The starting design is a 71-residue minibinder that lays two helices across a mostly helical face of a DUF4254 domain-containing protein from Rhodococcus.

Target: MHESTLTVHLRAVLQLTQTQIQILAARRERTADPVRLREIADDLEHALGYRDALEQALQDGGAPAERPSARASRLSRCVEQIATSGDGRRVAVLERVLHEQLVDRTRALARLTAAGDHRPVHYWARRYLAHCRSLGEPQPAGGDEPWSVRSR

Starting design: MSEEEEEEEEENKELNEKYLKILKKAHKELSSWYNKLEAEGKPENLSDLIDLKQVIIVLKKTIEAFERMAQ

Modelled complex:
């Protein structure tokens, strides 16, 4: 029962993380500003490390980490159409939606892994949440935005 | 409002409608699939149902966000 619940959360978070990586990769290809490229690279570093931990945990549990899925492919296709459009406003909205879902799911996953099982996932979930908090640190005017929607 | 500003707003509306159509079609198709699998009531469909629900939630929230942009 617990392993089935944990596996479900691992796959949900992995799917969201892979979608985030897809968007970040698309933004990186379209970004020329070195400051923005470094910000994207930082975001990718955290997302890739988290993804690797999630994939390893699924593999260790006997659940295939990568399985073709029509539903995952459908989301990926929608994301690709938006991310490659050159429309930064709609890309930012999509990133905000994913960010909110990923933070919520990651908090749940951190709680599920707190008992010492799956230590690498717990470490990366907490590291990912800390990264998200540092991006949301107050600006001089006291901002309240998700890191990707504001495009700071 | 100038003529250029009106044309730009109309182009943004058309783009927004284009992406809403794509997202709503996907949402409808996946919701229908979810309902079919849920009605079967088979335990082996549980992980598929949960994965579908995840995607459906992301699509719905994205649709809602794009609709707010159109205002």

The binder's first helix runs from the target's Arg90 past Ile82 to Arg74. Its second starts near the target's Val8 and Arg11, crosses Leu75 and Gln101, and returns to Arg90. Every structure and outcome here comes from computer prediction, with nothing measured in the laboratory. Each trial is compared with the current lead, initially this design.

## Trial 1: S47D

Binder Ser47 hydrogen-bonds to target Arg11. With aspartate there, predicted binding is essentially unchanged, and the lead stays. Asp47 forms a salt bridge with Arg11 and packs against target Arg67, but it also sits near target Glu3, whose like charge may cancel the benefit.

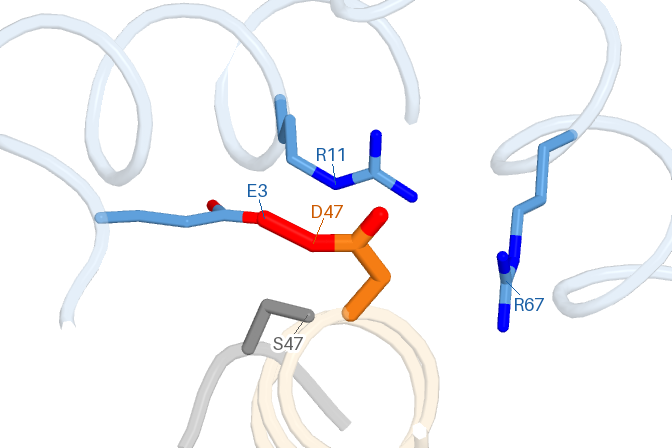
S47D near target Glu3, Arg11 and Arg67, with the old side chain gray, the new one orange and target residues blue. These views use one predicted model apiece and draw its polar contacts as dashes; the text counts only contacts that most of the models share.

## Trial 2: N16L/E29L/D51L/Q54K

Binder Asn16 and Gln54 hydrogen-bond to target Arg90 and Arg105, while Glu29 and Asp51 form salt bridges with target Arg74 and Arg71. Replacing all four is predicted to destabilize the complex severely. No reliable pose emerges. Removing several arginine partners while adding a positive charge is a plausible cause, though no single change can be blamed.

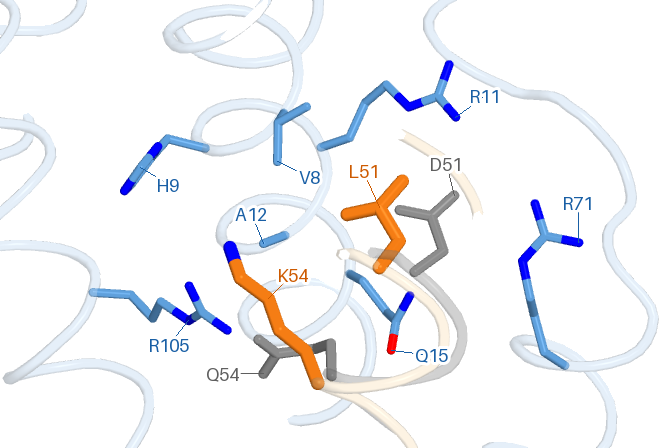
D51L and Q54K overlaid on the earlier pose, with target Arg11, Gln15, Arg71 and Arg105.

## Trial 3: N12V/N16Q/A65M/M69L

Binder Asn12 and Asn16 hydrogen-bond to target Arg90, Met69 rests against target Arg89 and Arg90, and Ala65 grazes target Val93. This variant is expected to be a much weaker binder. Its placement is uncertain, but all four changes fall around one patch, which may tolerate little reshaping.

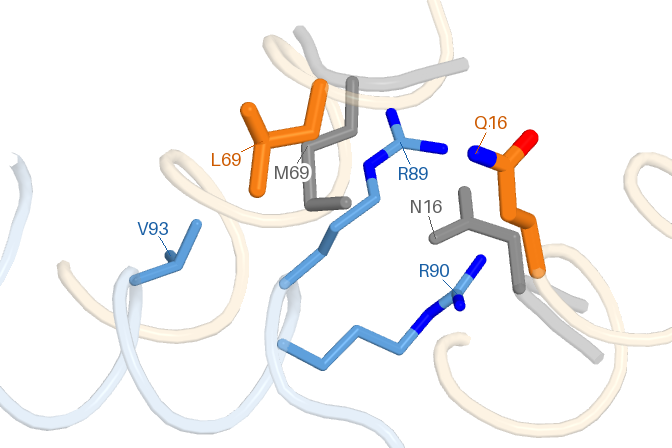
M69L and N16Q overlaid on the earlier pose, beside target Arg89, Arg90 and Val93.

## Trial 4: A65R

Binder Ala65, in light contact with target Val93, now changes alone. The result is a large predicted loss, with no dependable pose. Arginine brings bulk and positive charge near target Val93 and Arg96. Since methionine here also belonged to a much poorer variant, limited room is a reasonable guess.

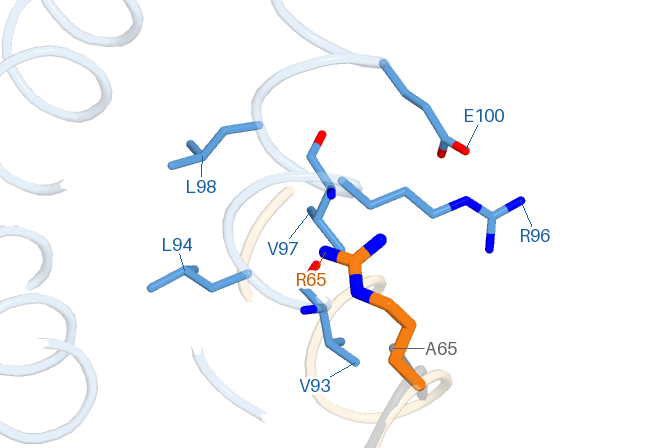
A65R overlaid on the earlier pose, near target Val93, Arg96 and Val97.

## Trial 5: Y19H

Binder Tyr19 lies against target Ile82, Ser85 and Arg90. Histidine leaves the predicted stability about level and is not kept. His19 retains Ile82 and Arg90 but loses Ser85, while binder Leu15 and Ile22 settle against target Arg90 and Cys78. The smaller ring seems sufficient, perhaps because its neighbors compensate.

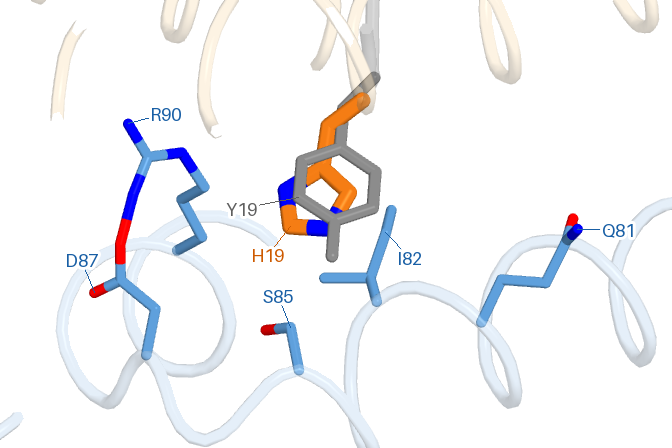
Y19H among target Gln81, Ile82, Ser85 and Arg90.

## Trial 6: L15I/E29D/Q54M/I57M

Binder Leu15 and Ile57 only brush target Arg90 and Gln101, respectively. Glu29 pairs with target Arg74, and Gln54 touches target Leu16 and hydrogen-bonds to Arg105. Together the changes bring neither a predicted gain nor a loss, so the lead holds. Ile15 packs against Arg90, Asp29 preserves the salt bridge, and Met57 remains peripheral. Met54 lies against target Ala12, Leu16 and Arg105, possibly making up in packing for the missing hydrogen bond.

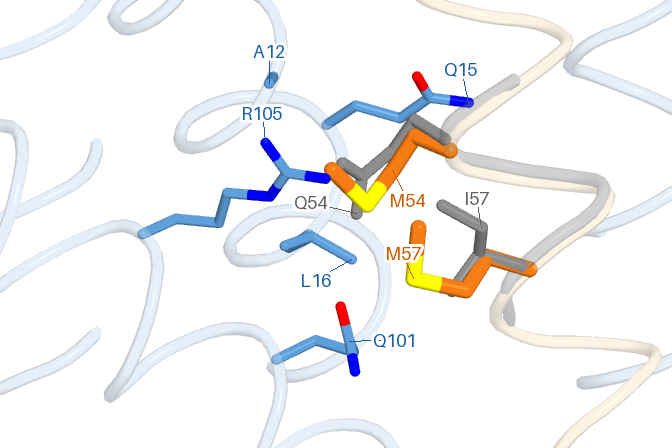
Q54M and I57M near target Ala12, Leu16, Gln101 and Arg105.

## Trial 7: D48S

Binder Asp48 packs against target Arg71 and forms a salt bridge with it. The serine variant is expected to bind about as well and is set aside. Ser48 hydrogen-bonds to Arg71, while binder Ser47 loses its bond to target Arg11. A neutral polar partner appears adequate here.

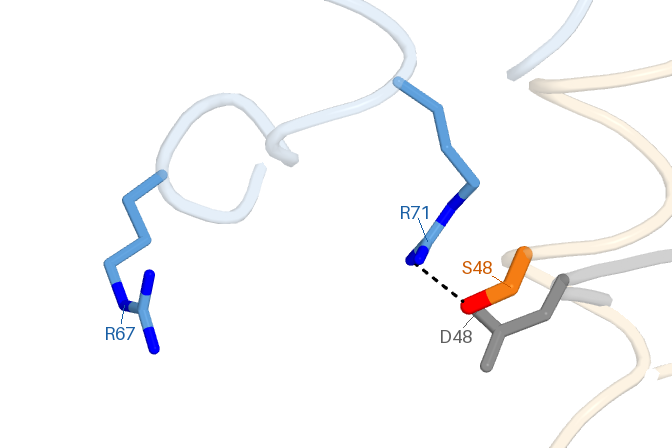
D48S beside target Arg67 and Arg71.

## Trial 8: L52Y/Q54F/L59R/K61M

Binder Leu52 contacts target Arg71, and Gln54 reaches target Leu16 and Arg105. Leu59 skims target Leu75 and Cys78, while Lys61 lies along target Val97 and Gln101. A large predicted loss follows, and the binder cannot be placed with confidence. Two added rings and a charge beside Leu75 could disrupt the second helix's fit, but their effects cannot be separated.

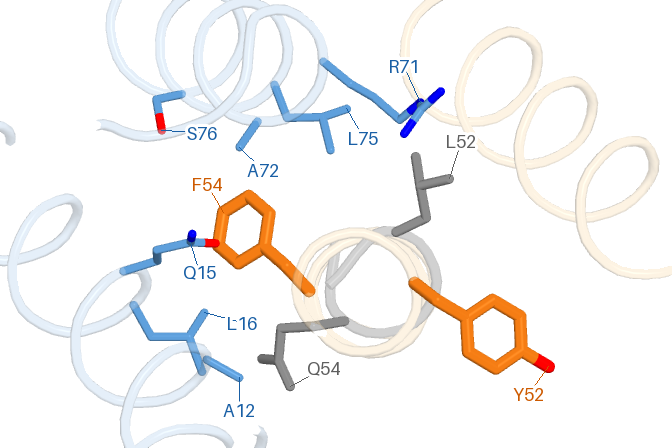
Q54F and L52Y near target Gln15, Leu16, Arg71 and Leu75.

## Trial 9: N12D

Binder Asn12 makes a hydrogen bond with target Arg90 that involves the backbone. Aspartate is predicted to stabilize the complex, and this variant becomes the current lead. Asp12 keeps that bond and adds salt bridges to target Arg89 and Arg90. With almost the same shape as asparagine, it probably gains through charge, the two arginines outweighing nearby target Asp87.

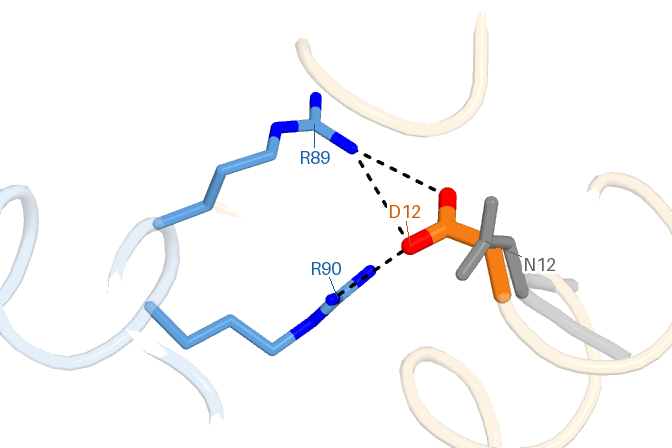
N12D beside target Arg89 and Arg90.

## Trial 10: A26V/L30P/L46I/M69L

Binder Ala26 touches target Arg74, Leu30 touches both Arg71 and Arg74, Leu46 grazes target Glu3, and Met69 lies on target Arg89 and Arg90. The combination is predicted to destabilize the complex greatly. Val26 keeps its contact, but Pro30 and Ile46 make no lasting ones, Leu69 scarcely reaches the target, and binder Gln54 loses its bond to target Arg105. Proline's disruption of helices makes it a suspect, alongside the thinner packing at position 69.

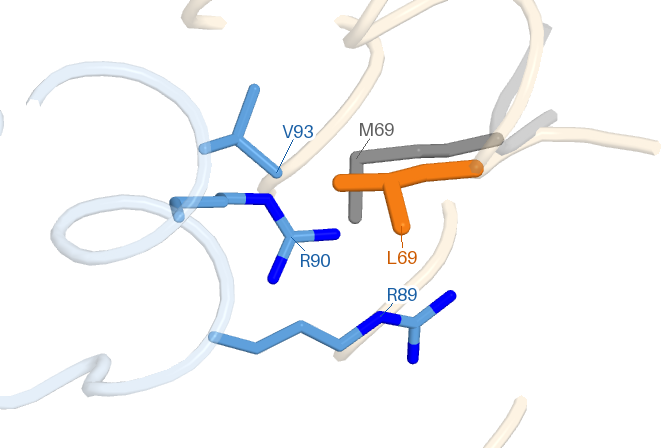
M69L near target Arg89, Arg90 and Val93.

## Trial 11: Y19Q/E29P/L37Y/M69D

Binder Tyr19 covers target Ile82, Glu29 pairs with target Arg74, Met69 rests on target Arg89 and Arg90, and Leu37 has no persistent contact. A far weaker binder is expected from these changes. There is no trustworthy pose to inspect, though another proline within the first helix and the loss of two packing side chains could both contribute.

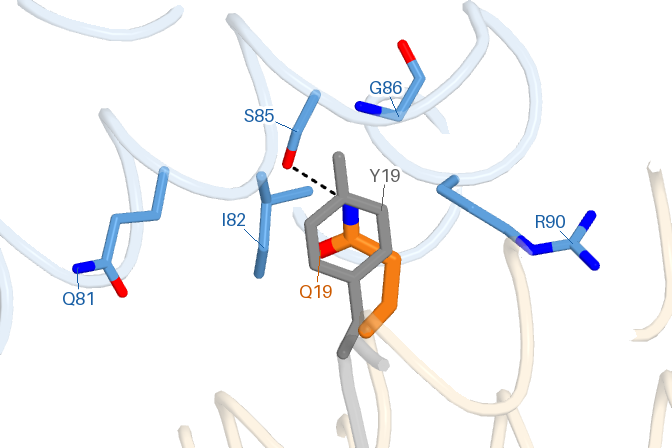
Y19Q near target Gln81, Ile82, Ser85 and Arg90.

## Trial 12: F66W

Binder Phe66 nestles among target Ile82, Arg90 and Val93. Tryptophan alone produces a large predicted loss. No convincing pose remains, which suggests that the site fits a phenyl ring closely and cannot accommodate the larger indole.

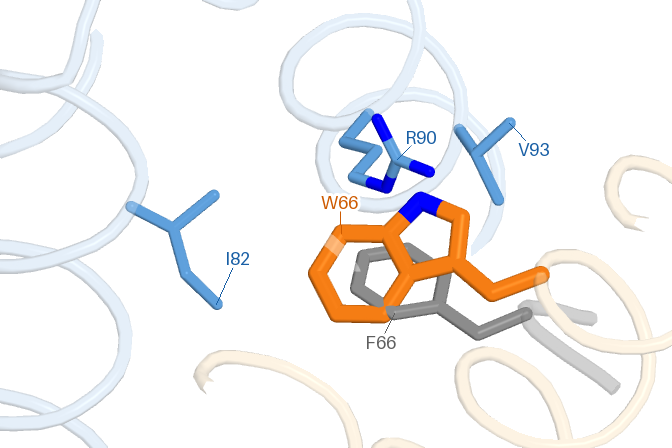
F66W among target Ile82, Arg90 and Val93.

## Trial 13: V55S

Binder Val55 packs against target Leu75. Serine is predicted to stabilize the complex greatly, and it joins Asp12 in the current lead. Ser55 still touches Leu75 and now hydrogen-bonds to target Gln15 through both side-chain and backbone interactions. Binder Asp51 also gains a backbone hydrogen bond with Gln15, although Asp48 loses its salt bridge to target Arg71. Similar backbone bonds appeared in trial 1 without benefit, so the small hydroxyl side chain is the likelier explanation.

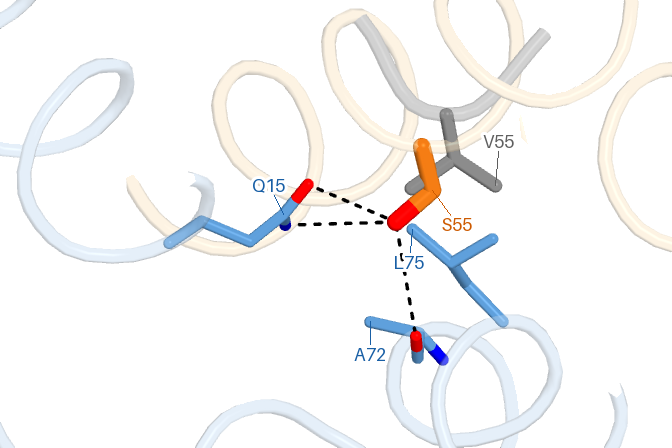
V55S near target Gln15, Ala72 and Leu75.

## Trial 14: L46Y

Binder Leu46 has no consistent target contact in the current lead. Tyrosine makes little difference to predicted binding and is not adopted. Tyr46 reaches target Glu3, and binder Asp48 recovers its salt bridge with target Arg71, but these contacts apparently add little.

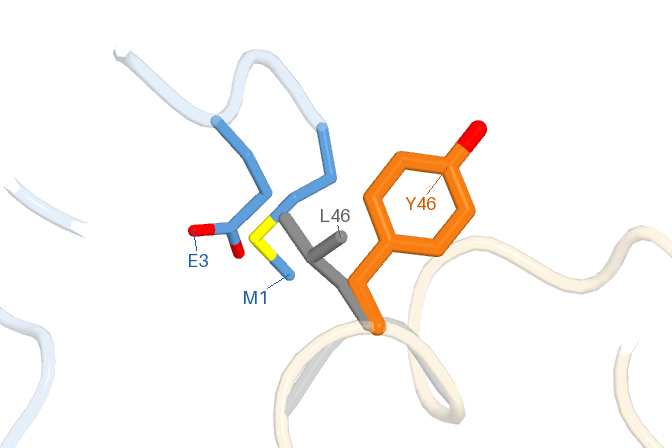
L46Y near target Met1 and Glu3.

## Trial 15: Y19R/E29N/D51N/L59Y

Binder Tyr19 packs against target Ile82 and Arg90 and hydrogen-bonds to Ser85. Glu29 and Asp51 pair with target Arg74 and Arg11, and Leu59 touches target Leu75. The variant is expected to be a weaker binder. Arg19 gains a salt bridge to target Asp87, but leaves Ile82 and places its charge near Arg90. Both asparagines forfeit their salt bridges. Tyr59 hydrogen-bonds to the target backbone at Arg74 and Leu75, seemingly too little to offset a poorer charge match.

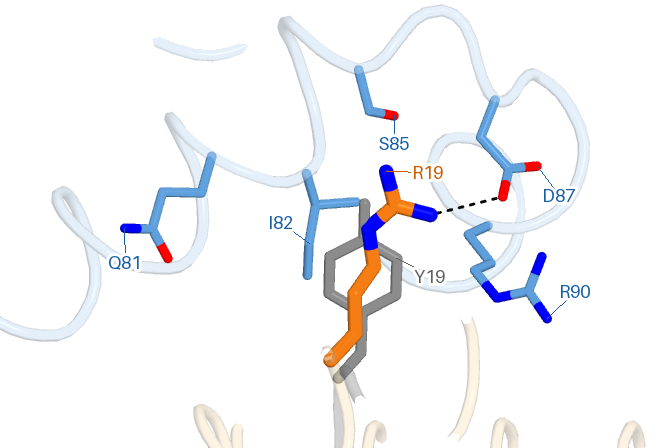
Y19R among target Ile82, Ser85, Asp87 and Arg90.

## Trial 16: Y19L/L23M/L46Y/S47Q

Binder Tyr19 and Leu23 both contact target Ile82, Ser47 rests against target Arg11, and Leu46 makes no regular contact. This set yields a predicted gain, and all four changes enter the current lead. The pose shifts: Leu19 packs against target Gln81 and Ile82, Met23 against Cys78, and Tyr46 against Val8, while Gln47 hydrogen-bonds to Arg11. Better overall seating may explain the gain. L46Y was neutral alone, and none of the others is tested separately.

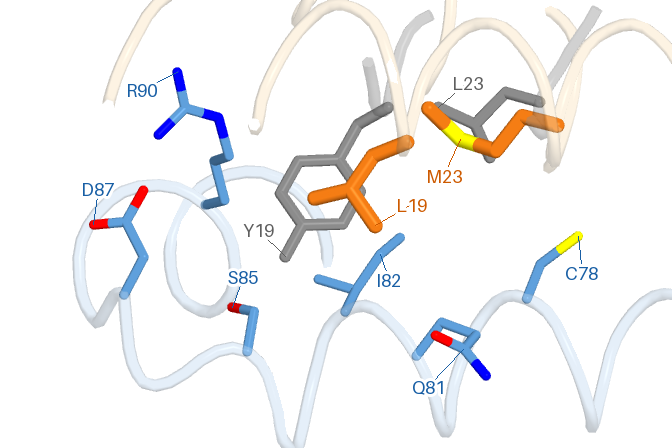
Y19L and L23M near target Cys78, Gln81 and Ile82.

## Trial 17: E11Y/D12A/E29W/Y46S

Binder Asp12 forms salt bridges with target Arg89 and Arg90, Glu29 pairs with target Arg74, Tyr46 touches target Val8, and Glu11 has no stable contact. Changing them is predicted to destabilize the complex sharply. The pose becomes unreliable. Losing Asp12 is a plausible contributor given trial 9, but two other acids and the tyrosine disappear with it.

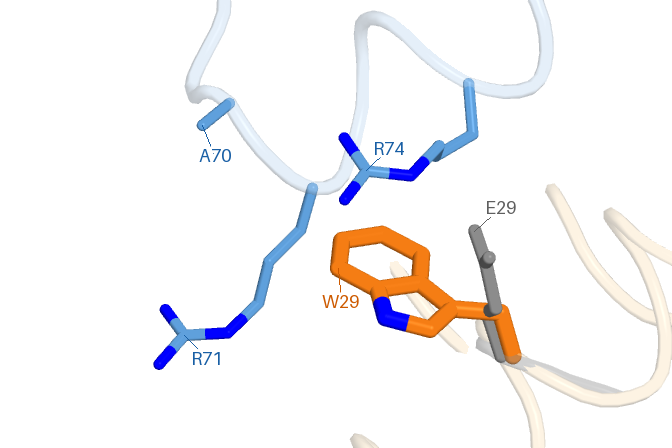
E29W overlaid on the earlier pose, near target Ala70, Arg71 and Arg74.

## Trial 18: W33D

Binder Trp33 lies against target Arg71 and Arg74. With aspartate, the predicted stability holds roughly steady, so the lead keeps tryptophan. Asp33 forms a salt bridge with Arg74, and binder Glu29 adds packing against the same arginine. Charge pairing seems to substitute for the ring's contact.

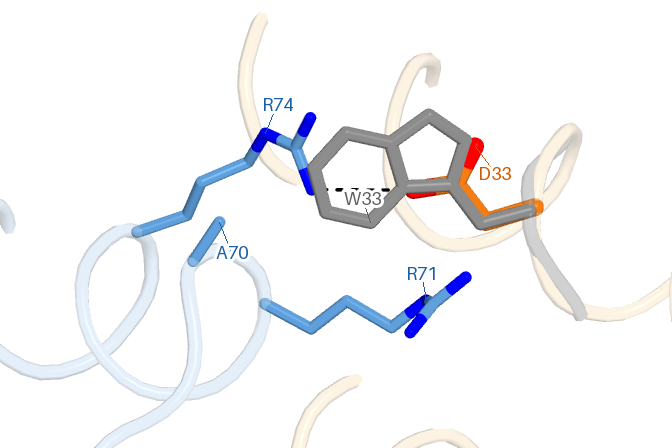
W33D near target Ala70, Arg71 and Arg74.

## What the predictions favor

The best design comes from trial 16 and carries N12D/Y19L/L23M/L46Y/S47Q/V55S. It has a confidently modelled interface and is expected to be a much stronger binder than the starting design.

Final design: MSEEEEEEEEEDKELNEKLLKIMKKAHKELSSWYNKLEAEGKPENYQDLIDLKQSIIVLKKTIEAFERMAQ

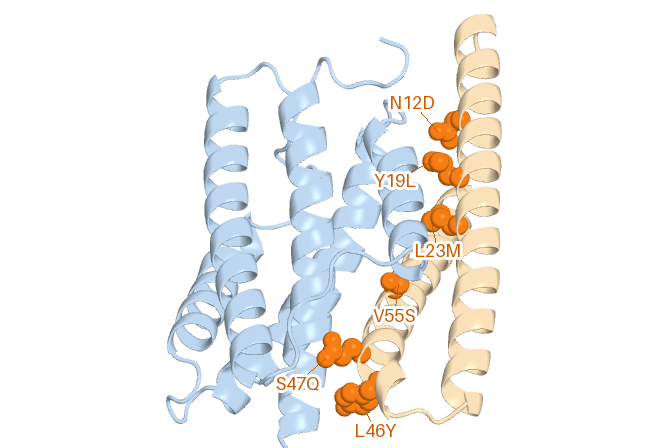
The final complex, with the target pale blue, the binder pale orange and side chains that differ from the start as orange spheres.

The clearest predicted gains come from small side chains matched to nearby polar groups: serine at binder position 55 for target Gln15, and aspartate at 12 for target Arg89 and Arg90. Elsewhere, the favored design meets the target's arginines with acidic or polar residues at 16, 29, 47, 48, 51 and 54. An extra salt bridge is no guarantee, since aspartate at 33 or 47 is predicted to bring no gain.

Packing carries the rest of the interface. The predictions favor keeping phenylalanine at binder position 66 against target Ile82 and Val93, with alanine at 65 and probably methionine at 69. The best design also uses leucine at 19 and methionine at 23 to cover target Ile82 and Cys78, though these are supported only as part of a group.

The firmest things to avoid are tryptophan at 66 and arginine at 65. Combined changes also argue, less directly, against proline within the first helix, added positive charge near the target's arginines, and removing several of their acidic partners at once.